# Reading a Nanobody Interface on an Avidin-Family Protein

The target is an avidin-family protein from Legionella wadsworthii, and the binder is a nanobody; residues in both are numbered sequentially along the chains shown.

Target sequence: MKKYLFVIALFAGSSVFAQSNKSINIEGDYNCTGTEHDTKAKFTCDESIKKTGETYAFTAKCNDGTSFTGTGIYDLKQHQLSIAFRNNRNMEEIGISVKSMRQDGQMIGKWTNLDKSTIGHTTCIKQKT

Starting nanobody, the first template: EVQLQASGGGLVQAGGSLRLSCAASGSDVLFNIAAWYRQSPGKERELVAKSAGKSTTYADSVKGRFTISNDAAKNTVDLQMNSLKPEDTAVYYCNANVADVDDPRFEPRDVWGQGTQVTVSS

Predicted starting complex, target first:
């Protein structure tokens, strides 16, 4: 009786630490700047990341009027969000992005379009609500 | 490597205007956080204006007179200074948290520009 109660309490404590790591919240709205993968021309986007289950919904609205939607998977150990995205008005413009979450609240990343061999960069800061 | 170049300082009459400009070197740098600081003789360097994404903050002494604009796509951060007063006389410094895309680690770091003198005569 008493031995089982002690063991249960110890495992409960360990579970609390594991759940604290799972509570890292990358959801939010971000102000992003980046470079095109080919021309290196600068752009800005307002990006949104929302948890939708085991994956994250991604949206972007950029300064040239383009917009994108996508799906991301977040790796807790690497602090990385991997995204596949598509231009909402050009179904053939598909890309990938990998974003690393920094301790200072910035996301830094690399991106490219499908079938391209060059890399663009992004840096994002979470908007204050 | 990465450098900020501040310009637009000079001598102006009280009540006048100046526009300071700060440009990051190279088309391969990115930032979302930039600021202007100033330092008068015998005083500590103080924050004048800060831009972080679309958010801005100002020192109380300049609110309503100064406007910061950050154009990360153009690698510039400008400070429009209106209704200048003699107490605005200082060396102005720009600062940005810059990521160099040619750096393999691609990590943002603080970079400071050279100061530009602003002198407001009465």

Both the structures and the effects described here come from computation, not from experiment.

## All three loops at once

Up, down or flat: how does the Phe31→Tyr, Ala52→Pro, Phe106→Ala mutant affect predicted binding?

Result: Down, by a large predicted margin, so the template stays. In the template, Phe106 in CDR3 packs against the target's Ile108, His121 and Thr122. Phe31 in CDR1 and Ala52 in CDR2 make only light contacts, with Thr33 and Thr123 and with Ile125 respectively. The mutant's modelled placement is too uncertain to read new contacts. Alanine's small side chain probably leaves much of Phe106's surface uncovered, but the three substitutions cannot be separated.

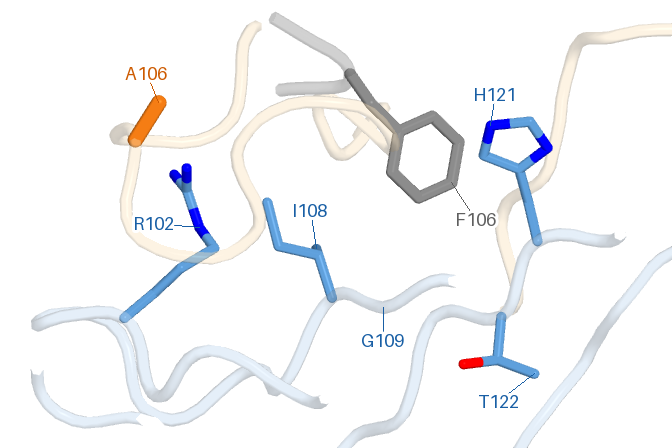
Phe106→Ala laid onto the earlier design's pose, with the old side chain gray, the new one orange and target residues Arg102, Ile108, Gly109, His121 and Thr122 blue. In every panel, a dashed line is a polar contact in that particular model; the text follows the consensus of the predictions, so the two can differ.

Does the Ile33→Gln, Ser55→Asp, Pro108→Leu mutant hold on to the target more tightly?

Result: Seemingly yes; the model predicts a plain improvement, and this mutant becomes the template. In CDR2, Ser55 has no steady contact, whereas Asp55 packs on the target's Gln127 and Lys128 and its side chain hydrogen-bonds to the backbone of Lys128. In CDR3, Leu108 keeps Pro108's packing on Arg102 and Ile108 and adds Gln106. Gln33 in CDR1 loosens its hold on Ile125. A negative charge beside Lys128 plausibly helps, though no single substitution is isolated.

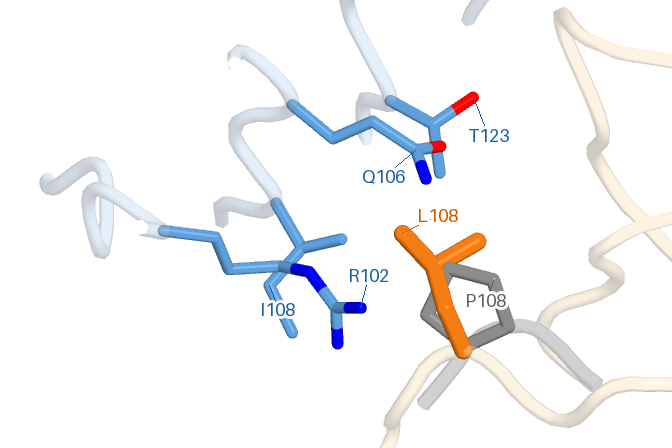
Pro108→Leu, shown with target residues Arg102, Gln106, Ile108 and Thr123.

## CDR2 and the far end of CDR3

Does combining Lys54→Arg with Leu108→Pro compromise recognition of the target?

Result: Yes, recognition is predicted to be badly compromised, and the template stays. Lys54 in CDR2 forms a salt bridge with the target's Asp46, and its backbone hydrogen-bonds to Gln127. Leu108 packs on Arg102, Gln106 and Ile108. The model cannot place this mutant reliably, so neither new side chain has contacts to report. Arginine keeps the positive charge, so losing leucine's flexible, greasy side chain may matter more, but the pair leaves that open.

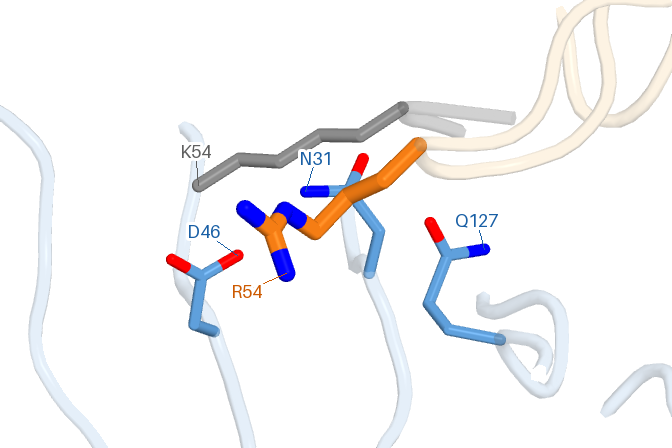
Lys54→Arg laid onto the earlier design's pose, with target residues Asn31, Asp46 and Gln127.

Answer with up, down or flat: what does Asp55→Tyr do to predicted binding?

Result: Down, and steeply, according to the model; the template is kept. Asp55 packs on the target's Gln127 and Lys128, and its side chain hydrogen-bonds to the backbone of Lys128. With tyrosine there, no trustworthy arrangement emerges. This substitution stands alone, so the predicted loss belongs to it. Tyrosine is bulky and lacks aspartate's negative charge, a likely poor exchange next to a lysine.

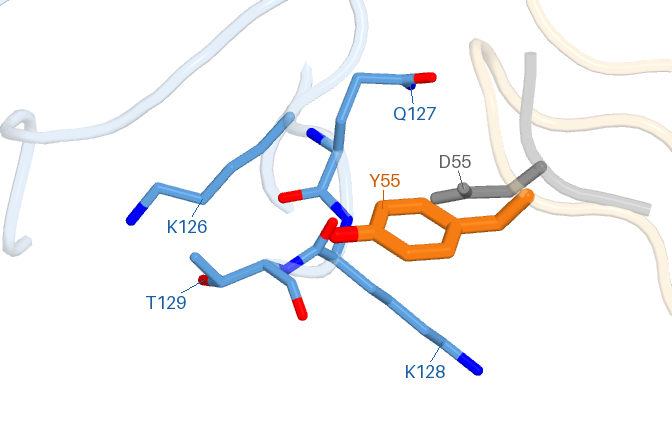
Asp55→Tyr laid onto the earlier design's pose, with target residues Lys126, Gln127, Lys128 and Thr129.

## CDR1 facing Gln106 and Ile125

Does the Gln33→His, Glu107→Asp mutant grip the target more tightly?

Result: Seemingly not; its grip is predicted to loosen, and the template stays. Yet the modelled contacts look richer. Gln33 only grazes the target's Gln106 and Ile125, while His33 packs on Ile125. In CDR3, Glu107 lightly meets Ile108, while Asp107 forms a salt bridge with Arg102. These contacts do not explain the decline, a reminder that counting new interactions is not enough.

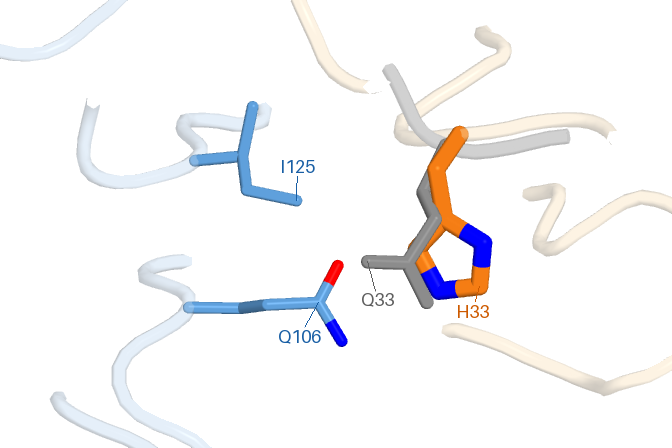
Gln33→His, shown with target residues Gln106 and Ile125.

Does Asn32→Ser compromise recognition of the target?

Result: No, recognition is predicted to improve plainly, and this mutant becomes the template. Asn32 in CDR1 hydrogen-bonds to the target's Thr123 and to the backbone of Cys124, and packs on Thr123, Cys124 and Ile125. Ser32 gives all that up for one hydrogen bond to Gln106. Around it, Phe31's backbone gains a hydrogen bond to Thr123, and Gln33 now packs on Gln106 and Ile125. The smaller serine may let its neighbors settle better.

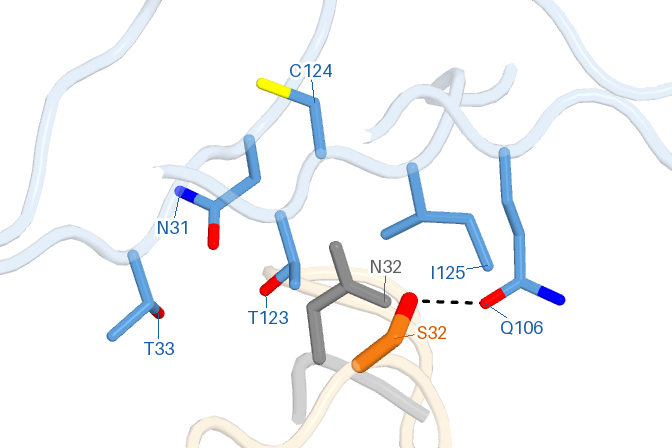
Asn32→Ser, shown with target residues Asn31, Thr33, Gln106, Thr123, Cys124 and Ile125.

## CDR2 beside Asp46 and Lys128

Up, down or flat: where does the Asp55→Ser, Val98→Ile, Arg109→Tyr mutant take predicted binding?

Result: Down, by a large predicted margin; the template is unchanged. Asp55 packs on the target's Gln127 and Lys128 and hydrogen-bonds to the backbone of Lys128, but Ser55 merely brushes Lys128. The CDR3 positions 98 and 109 have no steady target contact before or after. Lys54's backbone also swaps its hydrogen bond from Gln127 to Asn31. Loss of the negative charge at 55 is a reasonable suspect, though the other two substitutions are not cleared.

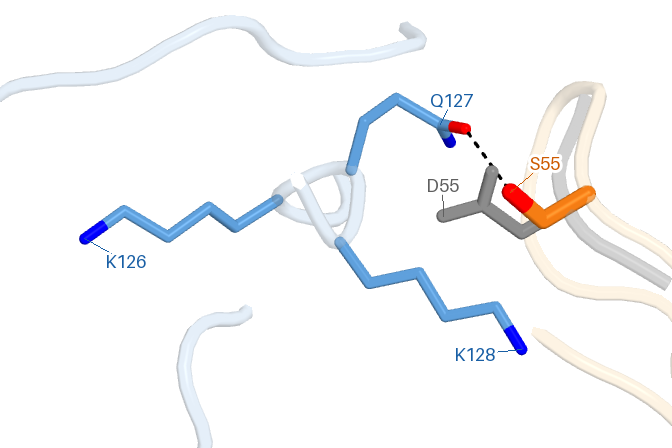
Asp55→Ser, shown with target residues Lys126, Gln127 and Lys128.

Does Lys54→Arg, made alone, give the nanobody a tighter hold?

Result: Seemingly not; the predicted grip weakens, and the template stays. Both Lys54 and Arg54 form a salt bridge with the target's Asp46, and both use their backbone to hydrogen-bond to Gln127. Positive charge is preserved and the listed interactions are the same, so the contacts give no reason for the decline.

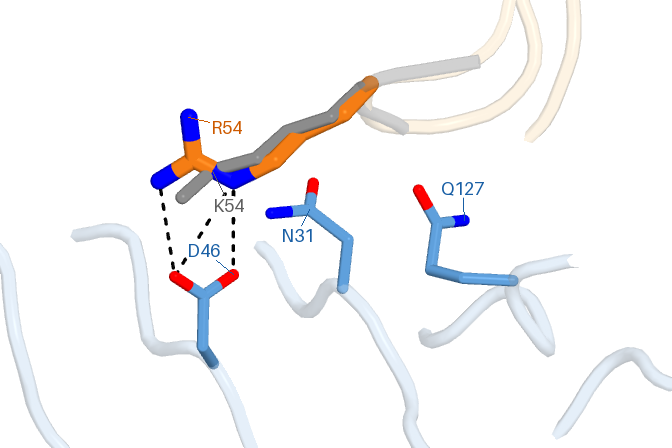
Lys54→Arg, shown with target residues Asn31, Asp46 and Gln127.

Is recognition of the target compromised by Lys54→Ile?

Result: Yes, severely so in the prediction, and the template is retained. Ile54 keeps the backbone hydrogen bond to the target's Gln127 and packs on that residue, but the salt bridge with Asp46 disappears. The likely reason is simple: isoleucine has no charge to offer an aspartate. As a lone substitution, it ties the predicted loss to this position.

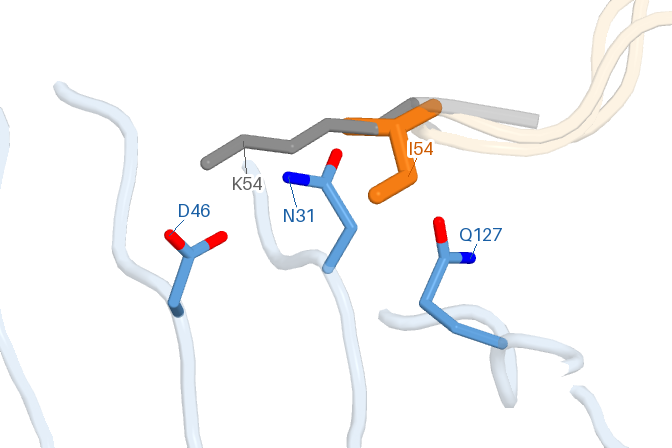
Lys54→Ile, shown with target residues Asn31, Asp46 and Gln127.

## CDR2 together with the start of CDR3

Up, down or flat: how does pairing Lys54→Arg with Asn97→Asp affect binding in the model?

Result: Up, plainly, as predicted; this mutant becomes the template. Arg54 repeats lysine's salt bridge with the target's Asp46 and its backbone hydrogen bond to Gln127. In CDR3, Asp97 keeps Asn97's hydrogen bond to Gln106. Gln33 and Ala52 even lose their packing on Ile125, so the contacts do not account for the gain. Because Arg54 alone is predicted to weaken this same template, the benefit depends on Asp97 being present, either by itself or in partnership.

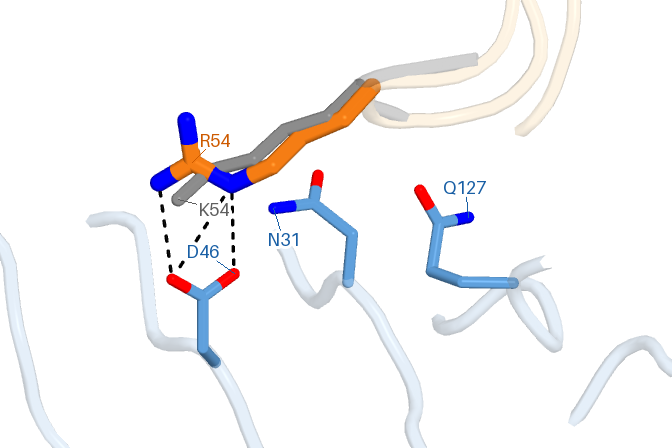
Lys54→Arg, shown with target residues Asn31, Asp46 and Gln127.

## Leu30, Gly53 and the CDR3 side chains

Does the Leu30→Asn, Gly53→Ala mutant hold on more tightly?

Result: Seemingly not; the predicted grip loosens greatly, and the template stays. Leu30 in CDR1 packs across a broad patch of the target: Thr33, Gly34, Thr35, Lys42, His121, Thr122 and Thr123. Gly53 in CDR2 lies lightly against Asn31, Ile125 and Gln127. The mutant has no dependable modelled pose. Polar asparagine is probably a poor stand-in for greasy leucine, but the added bulk at 53 could also contribute.

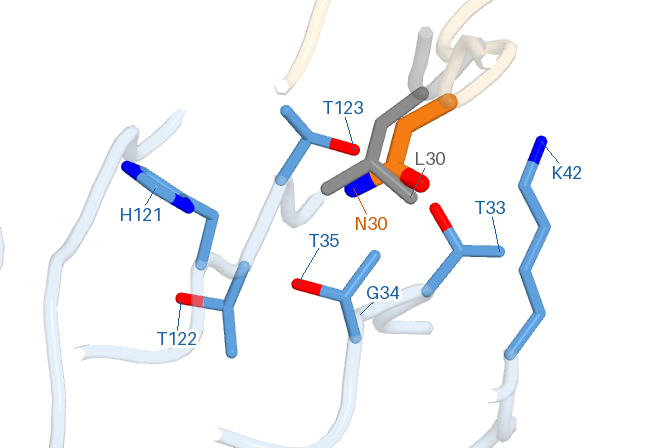
Leu30→Asn, shown with target residues Thr33, Gly34, Thr35, Lys42, His121, Thr122 and Thr123.

Does the Gly53→Thr, Phe106→Thr, Leu108→Tyr mutant compromise target recognition?

Result: Yes, by a wide margin in the prediction, and the template stays. Before the change, Gly53 lightly meets the target's Asn31, Ile125 and Gln127, Phe106 packs on Ile108 and His121, and Leu108 packs on Arg102, Gln106 and Ile108. Afterward the model no longer settles on a clear binding arrangement. Threonine is smaller and more polar than phenylalanine, which may cost packing, but responsibility is shared among three substitutions.

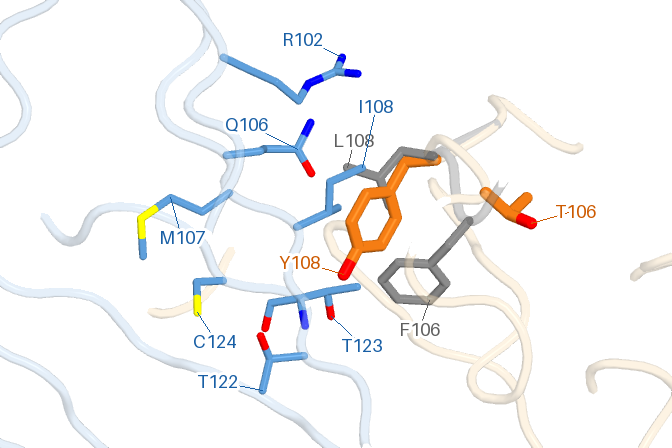
Leu108→Tyr and Phe106→Thr laid onto the earlier design's pose, with target residues Arg102, Gln106, Met107, Ile108, Thr122, Thr123 and Cys124.

Up, down or flat: what is the predicted effect of the Asp97→Asn, Ala99→Ser, Phe106→Met mutant?

Result: Down, by a large predicted step; the template remains. Asn97 keeps the hydrogen bond to the target's Gln106 and also packs on it. Ser99, like Ala99, only skims Thr123. Met106 packs on Ile108, Gly109, Lys110 and His121, a wider set than Phe106's Ile108 and His121. Elsewhere, the binder's Asp102 loses its salt bridge with the target's Lys40. That lost charge pairing may contribute, but no one substitution can be blamed.

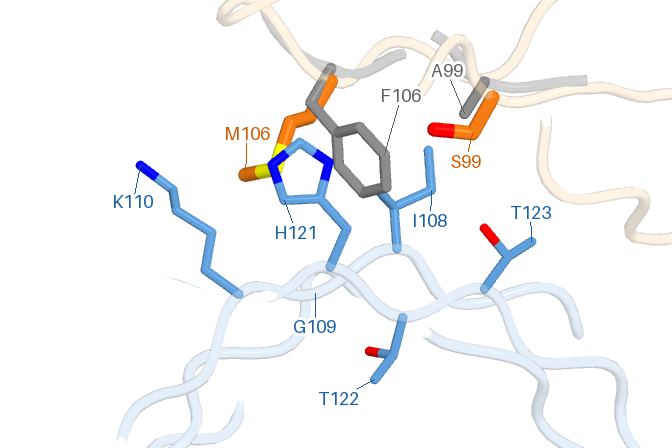
Phe106→Met and Ala99→Ser, shown with target residues Ile108, Gly109, Lys110, His121, Thr122 and Thr123.

Does the Asp97→Ser, Ala99→His, Leu108→Asn mutant take a firmer hold?

Result: Seemingly not; a plainly looser grip is predicted, and the template stays. Ser97 loses Asp97's hydrogen bond to the target's Gln106. His99 gains packing on Ile108 and His121 and a hydrogen bond to His121. Asn108 hydrogen-bonds to Gln106 and Thr123, but packs only on Ile108, where Leu108 also covers Arg102 and Gln106. The salt bridge between the binder's Asp102 and Lys40 goes too. New polar contacts perhaps fail to repay the lost packing and charge pairing.

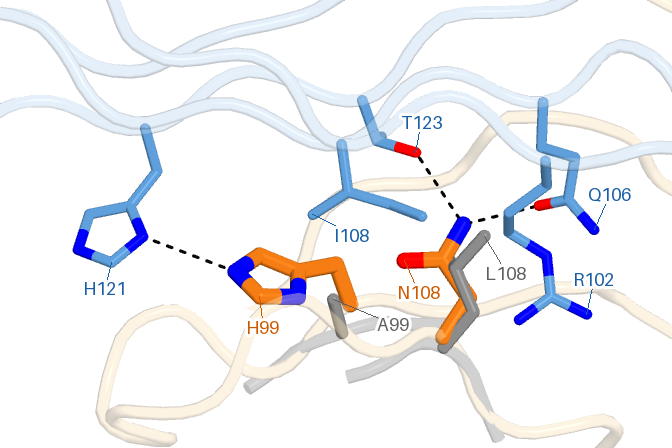
Leu108→Asn and Ala99→His, shown with target residues Arg102, Gln106, Ile108, His121 and Thr123.

## CDR1 and its CDR2 neighbor

Does the Leu30→Met, Ser32→Arg, Gly53→Asn mutant compromise recognition?

Result: Yes, drastically, in the model's view, and the template is kept. Leu30 packs on the target's Thr33, Gly34, Thr35, Lys42, His121, Thr122 and Thr123; Ser32 hydrogen-bonds to Gln106; Gly53 touches its surroundings only lightly. No replacement contacts can be trusted, because the predicted pose is unclear. Arginine is far larger than serine and may crowd this site, though the other substitutions could be equally responsible.

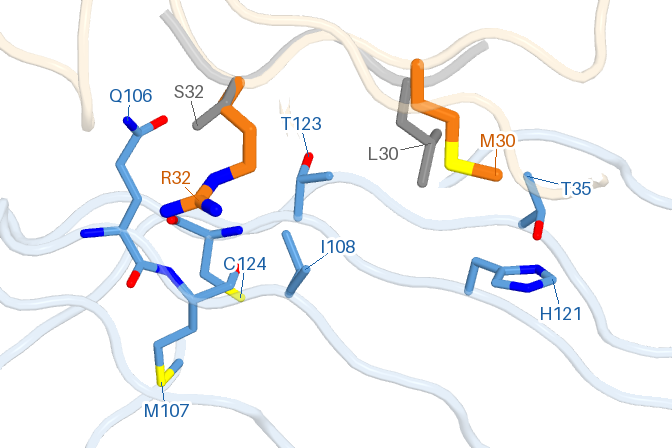
Leu30→Met and Ser32→Arg laid onto the earlier design's pose, with target residues Thr35, Gln106, Met107, Ile108, His121, Thr123 and Cys124.

Up, down or flat: how does the Phe31→Leu, Gln33→Ile, Ala34→Thr mutant affect predicted binding?

Result: Up, plainly, by prediction, and this mutant becomes the template. Leu31 keeps the backbone hydrogen bond to the target's Thr123. Ile33 retains Gln33's packing on Gln106 and adds Ile125. Position 34 has no steady target contact either way. Greasy isoleucine is a natural match for Ile125, which may help, but the three substitutions arrive together.

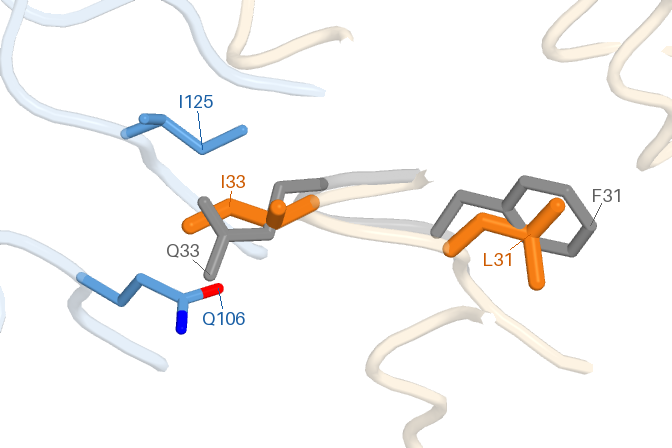
Gln33→Ile and Phe31→Leu, shown with target residues Gln106 and Ile125.

## The finished interface

This last mutant is the overall best, and it is predicted to bind far better than the starting nanobody. It differs from the start by Phe31→Leu, Asn32→Ser, Ala34→Thr, Lys54→Arg, Ser55→Asp, Asn97→Asp and Pro108→Leu; position 33 is isoleucine again.

Final nanobody: EVQLQASGGGLVQAGGSLRLSCAASGSDVLLSITAWYRQSPGKERELVAKSAGRDTTYADSVKGRFTISNDAAKNTVDLQMNSLKPEDTAVYYCNADVADVDDPRFELRDVWGQGTQVTVSS

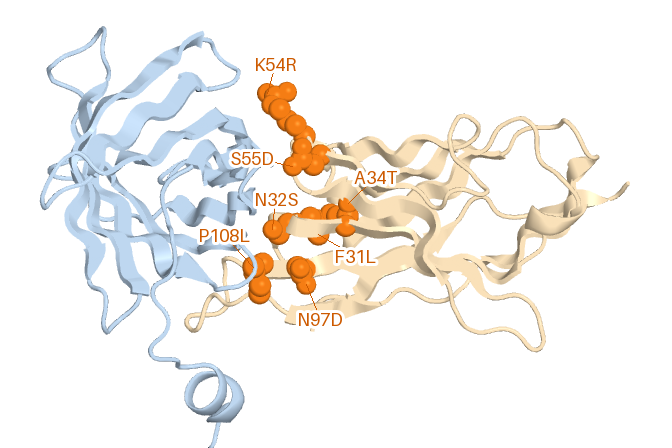
The whole final complex, with the target pale blue, the binder pale orange and the side chains that differ from the start as orange spheres.

## What this target wants from a binder

The predictions favor greasy side chains at binder positions 30, 106 and 108. Leu30 covers the target's threonine-rich patch and His121, Phe106 packs near Ile108 and His121, and Leu108 spans Arg102, Gln106 and Ile108. Every replacement tried for these three residues accompanies a predicted loss, though always in combination with others.

Charge matters in CDR2. Position 54 needs a positive side chain facing Asp46: isoleucine alone is predicted to do great harm, while arginine helps only alongside Asp97. Position 55 favors aspartate near Lys128; tyrosine alone fares far worse, and serine does so in company.

Small Ser32 is favored on its own evidence. Asp97 looks useful, and Ile33 suits the final setting, but both rest on combined substitutions. Gly53 is best left alone, since alanine, threonine and asparagine all appear in much weaker predicted mutants, again never by themselves. The main things to avoid are losing charge at 54 or 55, trimming the greasy contacts, and trusting a new hydrogen bond or salt bridge to guarantee a better binder.